The target is a cyanobacterial anti-anti-sigma regulatory factor (antagonist of anti-sigma factor).

Target sequence: MGVNPCILADSQDTHRSREEICMNVVIQPQGNLDLKASAMLQQNIARLAWEKYNRWFIDLGEVTTVSHSGLIALITANQLAKKTGRRLSLCNLKGSVMYLLEITELDRLLDILSDDDEPMGVVDKIVF

Starting minibinder sequence: QELSDEELKKWQVNFAENAREILKSIWKGKPERARKFFKNFLQEFKEESIEYVESVLEKFFKEQ

Modelled complex:
Amino acid sequence: MGVNPCILADSQDTHRSREEICMNVVIQPQGNLDLKASAMLQQNIARLAWEKYNRWFIDLGEVTTVSHSGLIALITANQLAKKTGRRLSLCNLKGSVMYLLEITELDRLLDILSDDDEPMGVVDKIVF
Amino acid sequence: QELSDEELKKWQVNFAENAREILKSIWKGKPERARKFFKNFLQEFKEESIEYVESVLEKFFKEQ
Repeated sequence: MGVNPCILADSQDTHRSREEICMNVVIQPQGNLDLKASAMLQQNIARLAWEKYNRWFIDLGEVTTVSHSGLIALITANQLAKKTGRRLSLCNLKGSVMYLLEITELDRLLDILSDDDEPMGVVDKIVF
Repeated sequence: QELSDEELKKWQVNFAENAREILKSIWKGKPERARKFFKNFLQEFKEESIEYVESVLEKFFKEQ
């Protein structure tokens, strides 16, 4: 049983709303992460910065190819997460996608989860 | 929500400008890699938008 930790612990009863602070969201693109999908990813990520979700996951398990635009979009999403105090992680990468990140050395800029660290307690999922 | 053609073009320009800055930063010591990646990246844009984007980015390359 996996439980995502809350950002803050508070002893006061009037702070019951802190349960809403530990909120996870999964974004799951499908197929080719091309220029169009990159635009959709960027729109969704920008929208999340105004939402309650503080733990962001990009599930790449249904992504077969990633274009140059797609690679830039992943890095841009990570930069926005950092700028807004959130954590972004990638998960379920196919070997071809992981290889592409390794040869470009872009894997060093991203938090890539192992199979053992898959997202838990998902509150919402955005698929496209 | 699908972007209109005009919104898509504006997004493409901004996206390409941000890409240039990202690539210069992450491959600061590897300019050949940055150029090759950026060239391939630009080829993914629509032909009309590629021409406009290249004109904007040419300006940025001259300002270094």

All structures here are computed, and whether a mutation helps, hurts or leaves binding alone is likewise a prediction, not a measurement.

The first trial changes the binder's Phe37 to Met and Phe45 to Ser. This variant seems, by prediction, to bind much less strongly than the parent (the best design so far). Phe37, in the second helix, packs against the target's His68, Leu71 and Ile72, and Phe45, in the following loop, against its Leu35. With both rings gone the binder has no reliable placement, and either loss could be responsible.

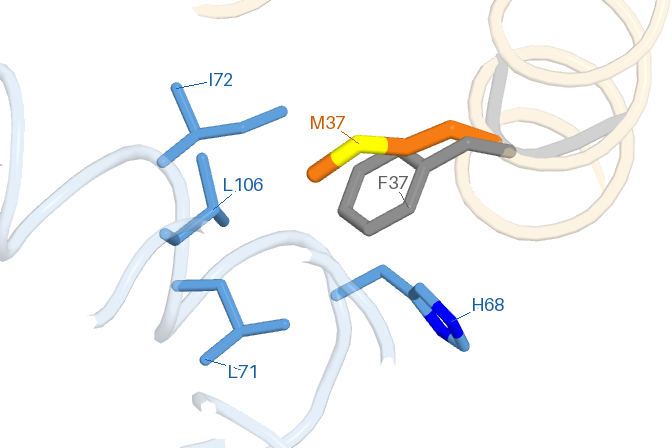
Phe37 to Met near His68, Leu71 and Ile72, with the old side chain gray, the new one orange and target residues blue. The close-ups each come from a single predicted structure, whose polar contacts are dashed; the discussion ignores those that don't recur across predictions.

Trp11 to Leu makes predicted binding much weaker. From the first helix, the tryptophan covers the target's Leu35, Ser38, Ala39 and Gln42 and hydrogen-bonds to Gln42. Leucine reaches only the target's Gln43, and the binder's Leu23 loses its contact too. A smaller side chain with no hydrogen-bond donor apparently cannot replace the indole.

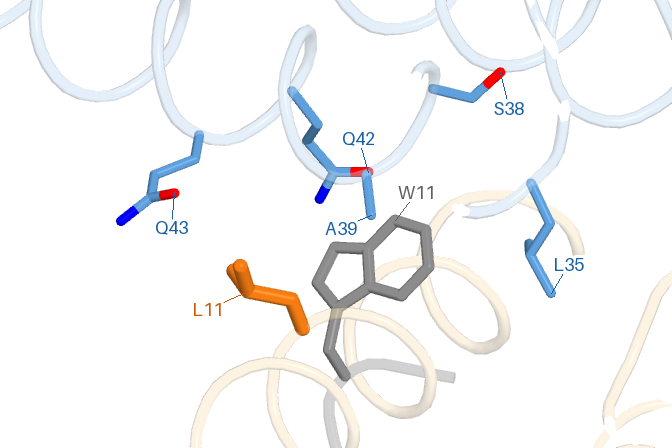
Trp11 to Leu beside the target's Leu35, Ser38, Ala39, Gln42 and Gln43.

When Glu44 to Lys is introduced, the modelled complex is far weaker. Glu44, at the end of the second helix, hydrogen-bonds to the target's Ser67, His68 and Ser69, including the backbone of the last two. A target helix starts here, and the exposed NH groups at a helix start suit a carboxylate. Lysine cannot accept those bonds, which may be why no convincing complex forms.

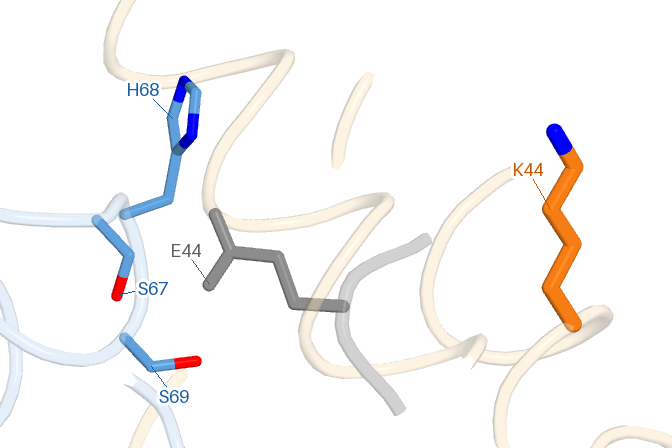
Glu44 to Lys, laid onto the parent's pose, at the target's Ser67, His68 and Ser69.

For the Phe37 to Asn variant, predicted affinity declines sharply. A short polar amide replaces the ring lying against the target's His68, Leu71 and Ile72, and the binder's position becomes uncertain. That largely hydrophobic patch probably needs a larger nonpolar partner.

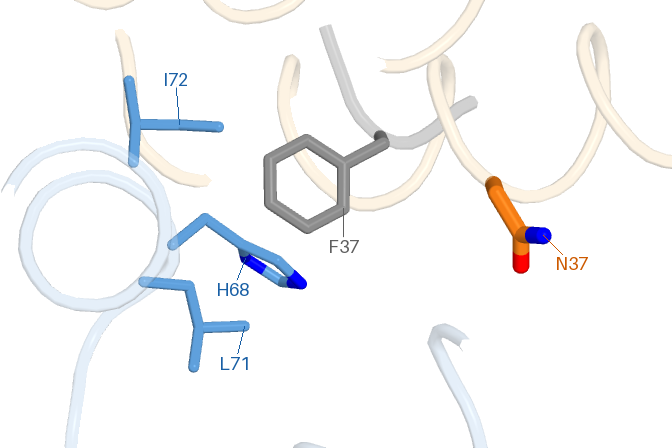
Phe37 to Asn with the target's His68, Leu71 and Ile72.

With Phe45 to Gln, binding is expected to decrease relative to the parent. Glutamine trades packing on the target's Leu35 for a hydrogen bond to its Ser69. The binder's Glu44 also loses its bond to the target's Ser67, while Leu3 picks up the target's Met40. The new contacts apparently do not repay what is lost.

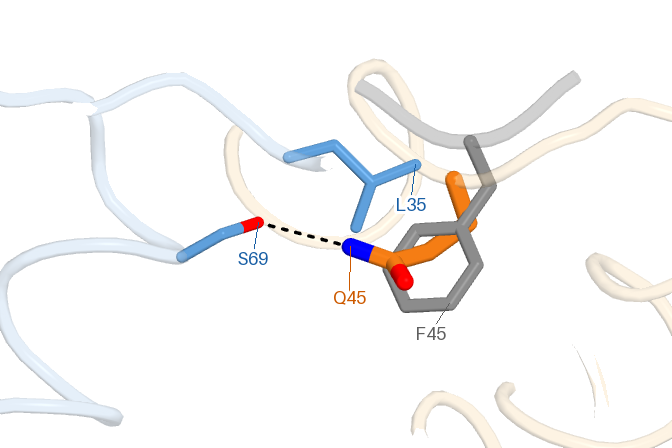
Phe45 to Gln alongside the target's Leu35 and Ser69.

If we introduce Lys30 to Gln, the prediction is tighter binding. Lys30, in the loop between the helices, forms a salt bridge with the target's Glu105, whereas glutamine makes no lasting contact. Meanwhile the binder's Arg33 gains a hydrogen bond to the backbone of the target's Ile103. Perhaps removing a neighboring positive charge lets the arginine settle better. This variant becomes the parent.

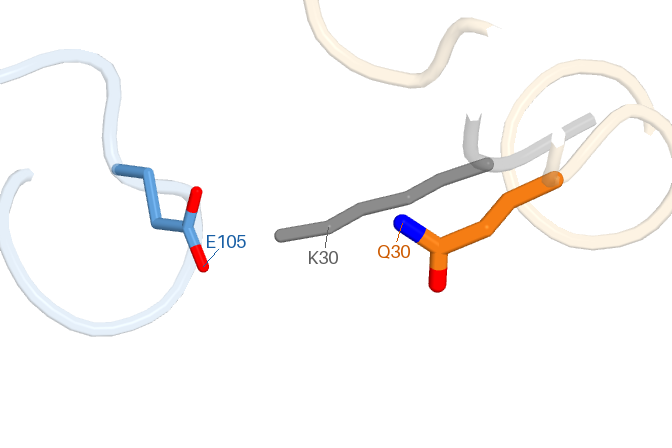
Lys30 to Gln near the target's Glu105.

The next trial pairs Ile22 to Met with Glu44 to Arg, and the variant is predicted to bind much less strongly than the new parent. Ile22, in the first helix, rests on the target's Ile72, Ile75 and Gln79, while Glu44 holds its Ser67 to Ser69. No dependable pose emerges, and this trial alone cannot divide the blame.

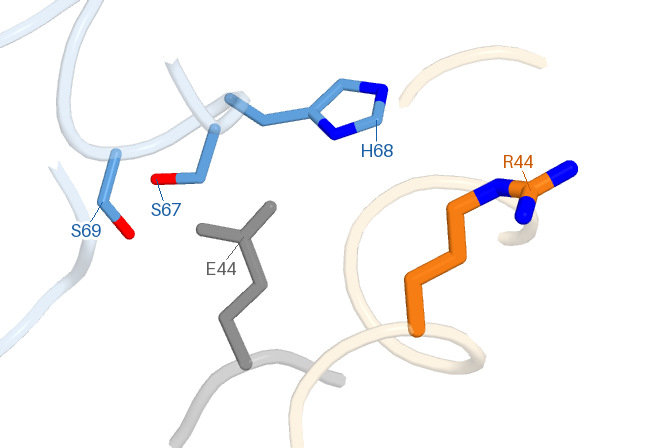
Glu44 to Arg, overlaid on the parent's pose, by the target's Ser67, His68 and Ser69.

Glu44 to Arg by itself makes computed binding much weaker. The docking is again uncertain, so this mutation is enough to account for the previous result. Like lysine, arginine offers hydrogen-bond donors where the target's backbone presumably needs an acceptor.

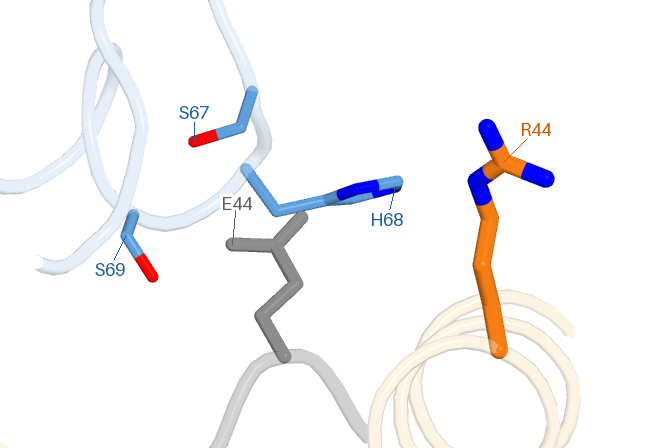
Glu44 to Arg alone, placed on the parent's pose, with the target's Ser67, His68 and Ser69.

When Ala19 to Asp and Phe37 to Tyr are introduced together, the predicted complex is far weaker. Both original residues touch the target's Ile72, one from each helix, and the variant finds no clear binding position. A charge against that isoleucine could be costly, as could a hydroxyl added to the packed ring, but the two effects are not separated.

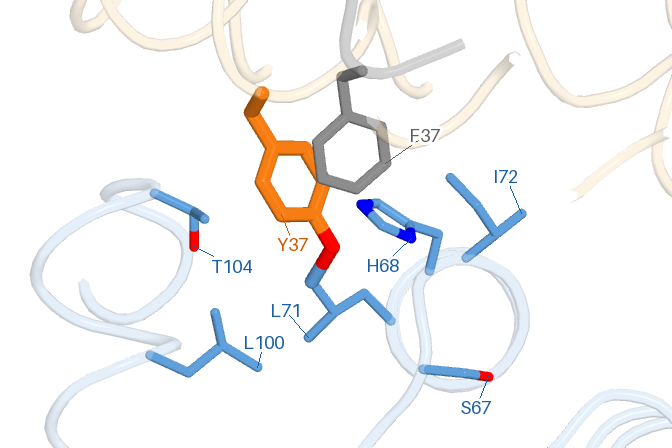
Phe37 to Tyr among the target's His68, Leu71, Ile72 and Thr104.

For the variant with Asn18 to Ser and Trp27 to Thr, modelled affinity drops steeply. Asn18, in the first helix, only grazes the target's Thr76, while Trp27, in the connecting loop, packs on its Thr104. The resulting pose cannot be trusted. Losing the large ring is the more obvious suspect, though neither mutation is tested alone.

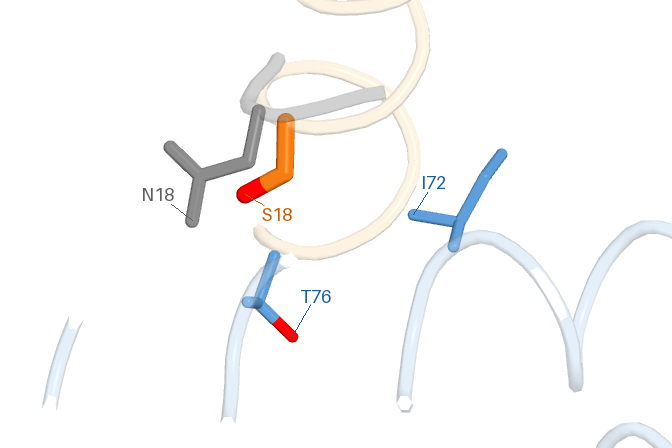
Asn18 to Ser near the target's Ile72 and Thr76.

With Glu44 to Phe and Phe45 to Leu, binding is expected to fall far below the parent's. Phenylalanine cannot reproduce the hydrogen bonds to the target's Ser67, His68 and Ser69, and leucine shrinks the side chain that meets its Leu35. Either could contribute, and the model offers no firm placement to inspect.

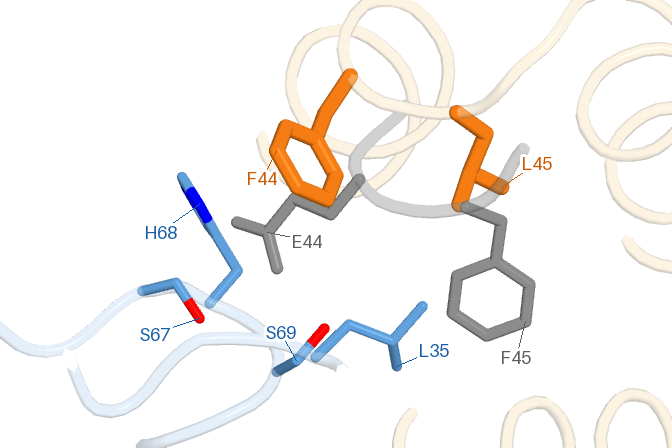
Glu44 to Phe and Phe45 to Leu, laid onto the parent's pose, with the target's Leu35, Ser67, His68 and Ser69.

If we introduce Leu23 to Ile and Glu44 to Leu, we get much looser predicted binding. Leu23, in the first helix, packs on the target's Ile72, and isoleucine keeps its size but moves the branch. Leucine at 44 removes the carboxylate altogether. The unresolved pose echoes the other Glu44 replacements, although Ile23 may play a part.

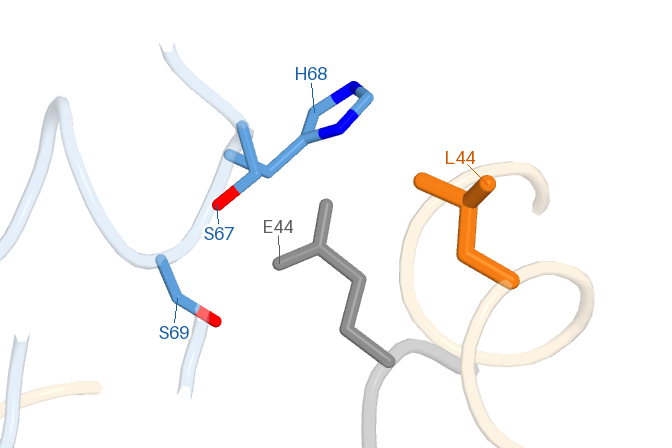
Glu44 to Leu, superposed on the parent's pose, at the target's Ser67, His68 and Ser69.

The Phe37 to Leu variant seems, in the model, to bind much less strongly than the parent. Leucine just brushes the target's His68 and no longer packs on its Leu71 or Ile72. The binder's Ile22 shifts from the target's Ile72 to Thr76, and Ile26 gains the target's Ile75. Hydrophobicity alone is apparently insufficient at 37, where the ring's reach and flat shape likely matter.

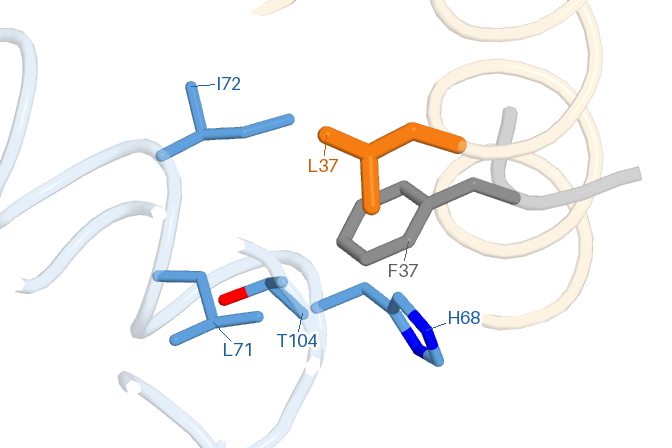
Phe37 to Leu with the target's His68, Leu71, Ile72 and Thr104.

Ile22 to Trp makes predicted binding weaker. Tryptophan keeps the target's Ile75 and Gln79 but loses its Ile72. Elsewhere, the binder's Gln12 gains packing on the target's Leu35, and Ile26 on the target's Ile75. The bulky ring may simply fit this spot less well than a compact side chain.

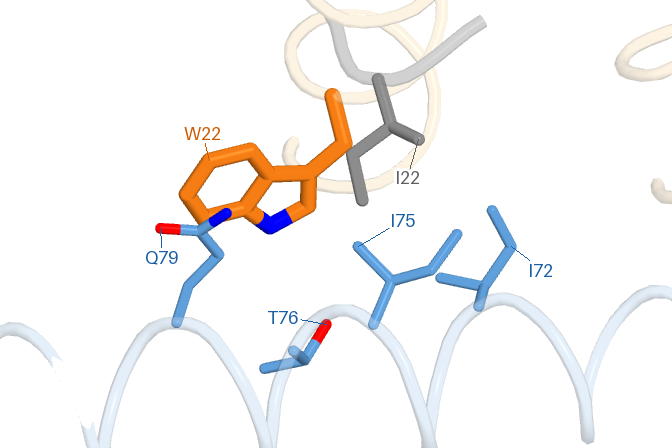
Ile22 to Trp beside the target's Ile72, Ile75, Thr76 and Gln79.

When Phe37 to Asn is combined with Phe41 to Leu, the computed complex is far weaker. These rings sit one helical turn apart and both pack on the target's His68 in the parent, but the variant has no well-defined pose. Asn37 alone already had this effect in the starting design, so we learn little about Leu41.

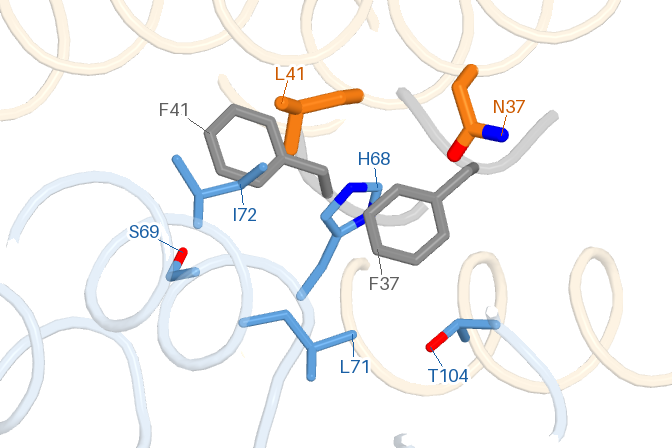
Phe37 to Asn and Phe41 to Leu around the target's His68, Ser69, Leu71 and Ile72.

For the Arg33 to Glu variant, predicted affinity declines greatly. Arg33, in the second helix, donates a hydrogen bond to the backbone of the target's Ile103. Glutamate cannot, makes no persistent contact, and may be repelled by the target's nearby Glu105. New contacts from the binder's Glu2 (a salt bridge) and Gln12 to the target's Lys36 and Leu35, respectively, do not compensate.

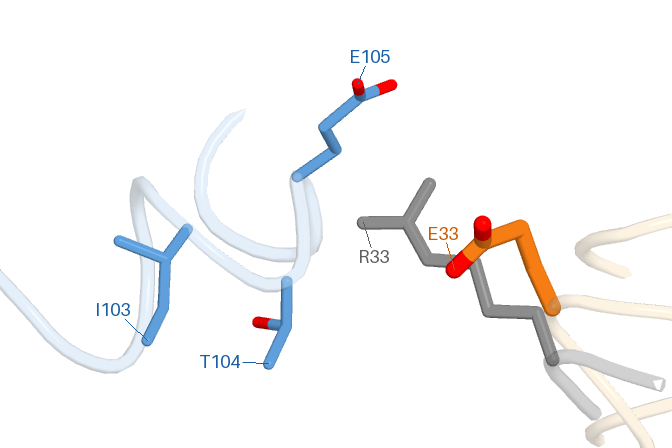
Arg33 to Glu near the target's Ile103, Thr104 and Glu105.

With Phe15 to Ile and Ile26 to His, binding is expected to increase relative to the parent. Both sit in the first helix. Ile15 keeps the target's Leu35, Ser69 and Ile72 but gives up its Ser38 and Ala73. His26 retains packing on the target's Leu106 and Leu109, adds Glu105, and hydrogen-bonds to the backbone of Thr104 and Glu105, which isoleucine's side chain cannot do.

The binder's Trp11 also switches its hydrogen bonding from the target's Gln42 to Ser38 and the Leu35 backbone, perhaps using room left by Phe15. Gln12 gains a contact, while Ile22 and Phe37 each lose one. The added hydrogen bonds are a plausible explanation, but neither mutation can be credited individually. Both are carried forward.

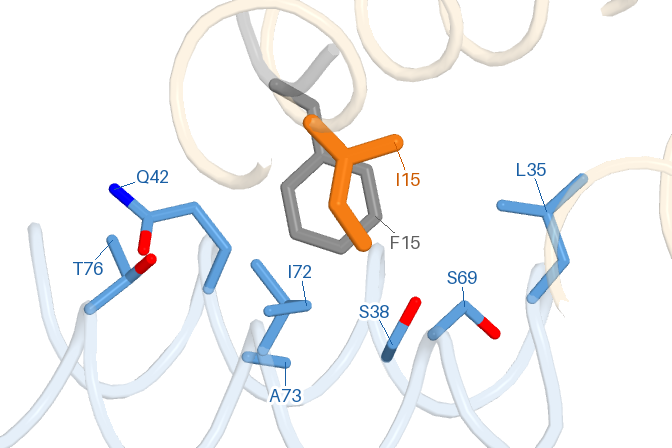
Phe15 to Ile among the target's Leu35, Ser38, Ser69, Ile72 and Ala73.

If we introduce Gln1 to Asn, predicted binding holds about steady. Neither amide makes a sustained contact from the binder's N-terminus, so little change is understandable. The parent keeps Gln1.

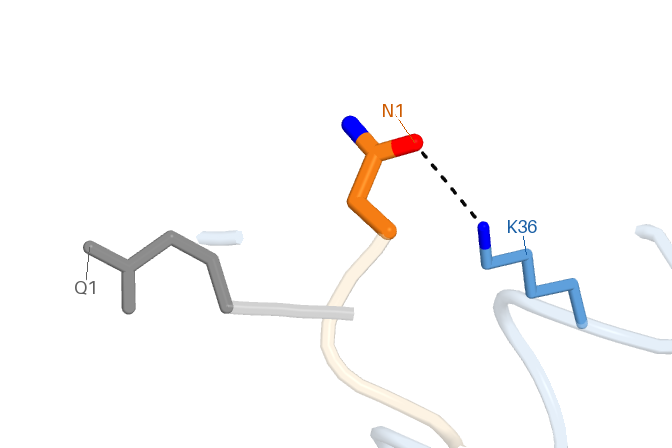
Gln1 to Asn, with the parent laid onto the new pose, near the target's Lys36.

The variant with Leu3 to Tyr and Arg33 to Ile is predicted to bind much less strongly than the parent. In the N-terminal loop, Tyr3 leaves the target's Ala39 and Met40 for its Lys36. Ile33 packs on the target's Thr104 and Glu105, but loses arginine's bond to the Ile103 backbone and salt bridge to Glu105. The binder's Trp11 and His26 each lose a hydrogen bond too, despite a few new contacts elsewhere. Losing the arginine fits the Glu33 result, though Tyr3 may share responsibility.

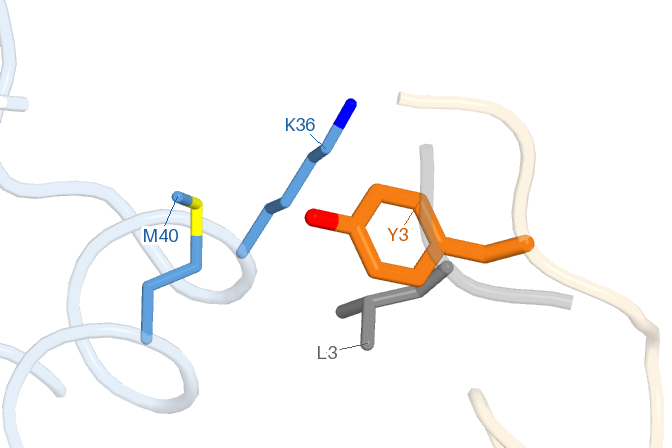
Leu3 to Tyr, with the parent laid onto the new pose, by the target's Lys36 and Met40.

The best design overall carries Phe15 to Ile, Ile26 to His and Lys30 to Gln. It is predicted to bind much better than the starting design, with a confidently modelled interface.

Final sequence: QELSDEELKKWQVNIAENAREILKSHWKGQPERARKFFKNFLQEFKEESIEYVESVLEKFFKEQ

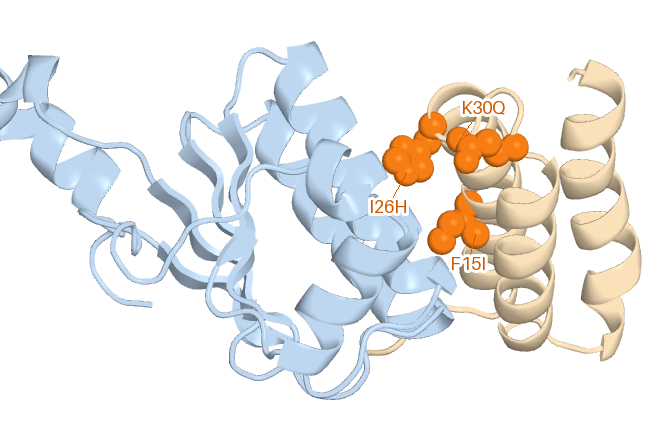
The final complex, with the target pale blue, the binder pale orange and the mutated side chains as orange spheres.

For this target, the predictions favor a binder with glutamate at 44 to accept hydrogen bonds from the target's Ser67 to Ser69, phenylalanine at 37 against its His68 and Ile72, tryptophan at 11 over its Leu35 to Gln42, and arginine at 33 facing its Ile103 and Glu105. Supporting these are phenylalanine at 45 on the target's Leu35, isoleucine rather than tryptophan at 22, and neutral glutamine at 30. Isoleucine at 15 and a hydrogen-bonding histidine at 26 are favored as a pair.

The predictions argue against a positive charge at 44, a negative one at 33, and smaller or polar replacements for the rings at 11, 37 and 45. They also caution against judging by one attractive contact, since dropping the Lys30 salt bridge helps, while gaining a hydrogen bond at 45 at the expense of packing hurts.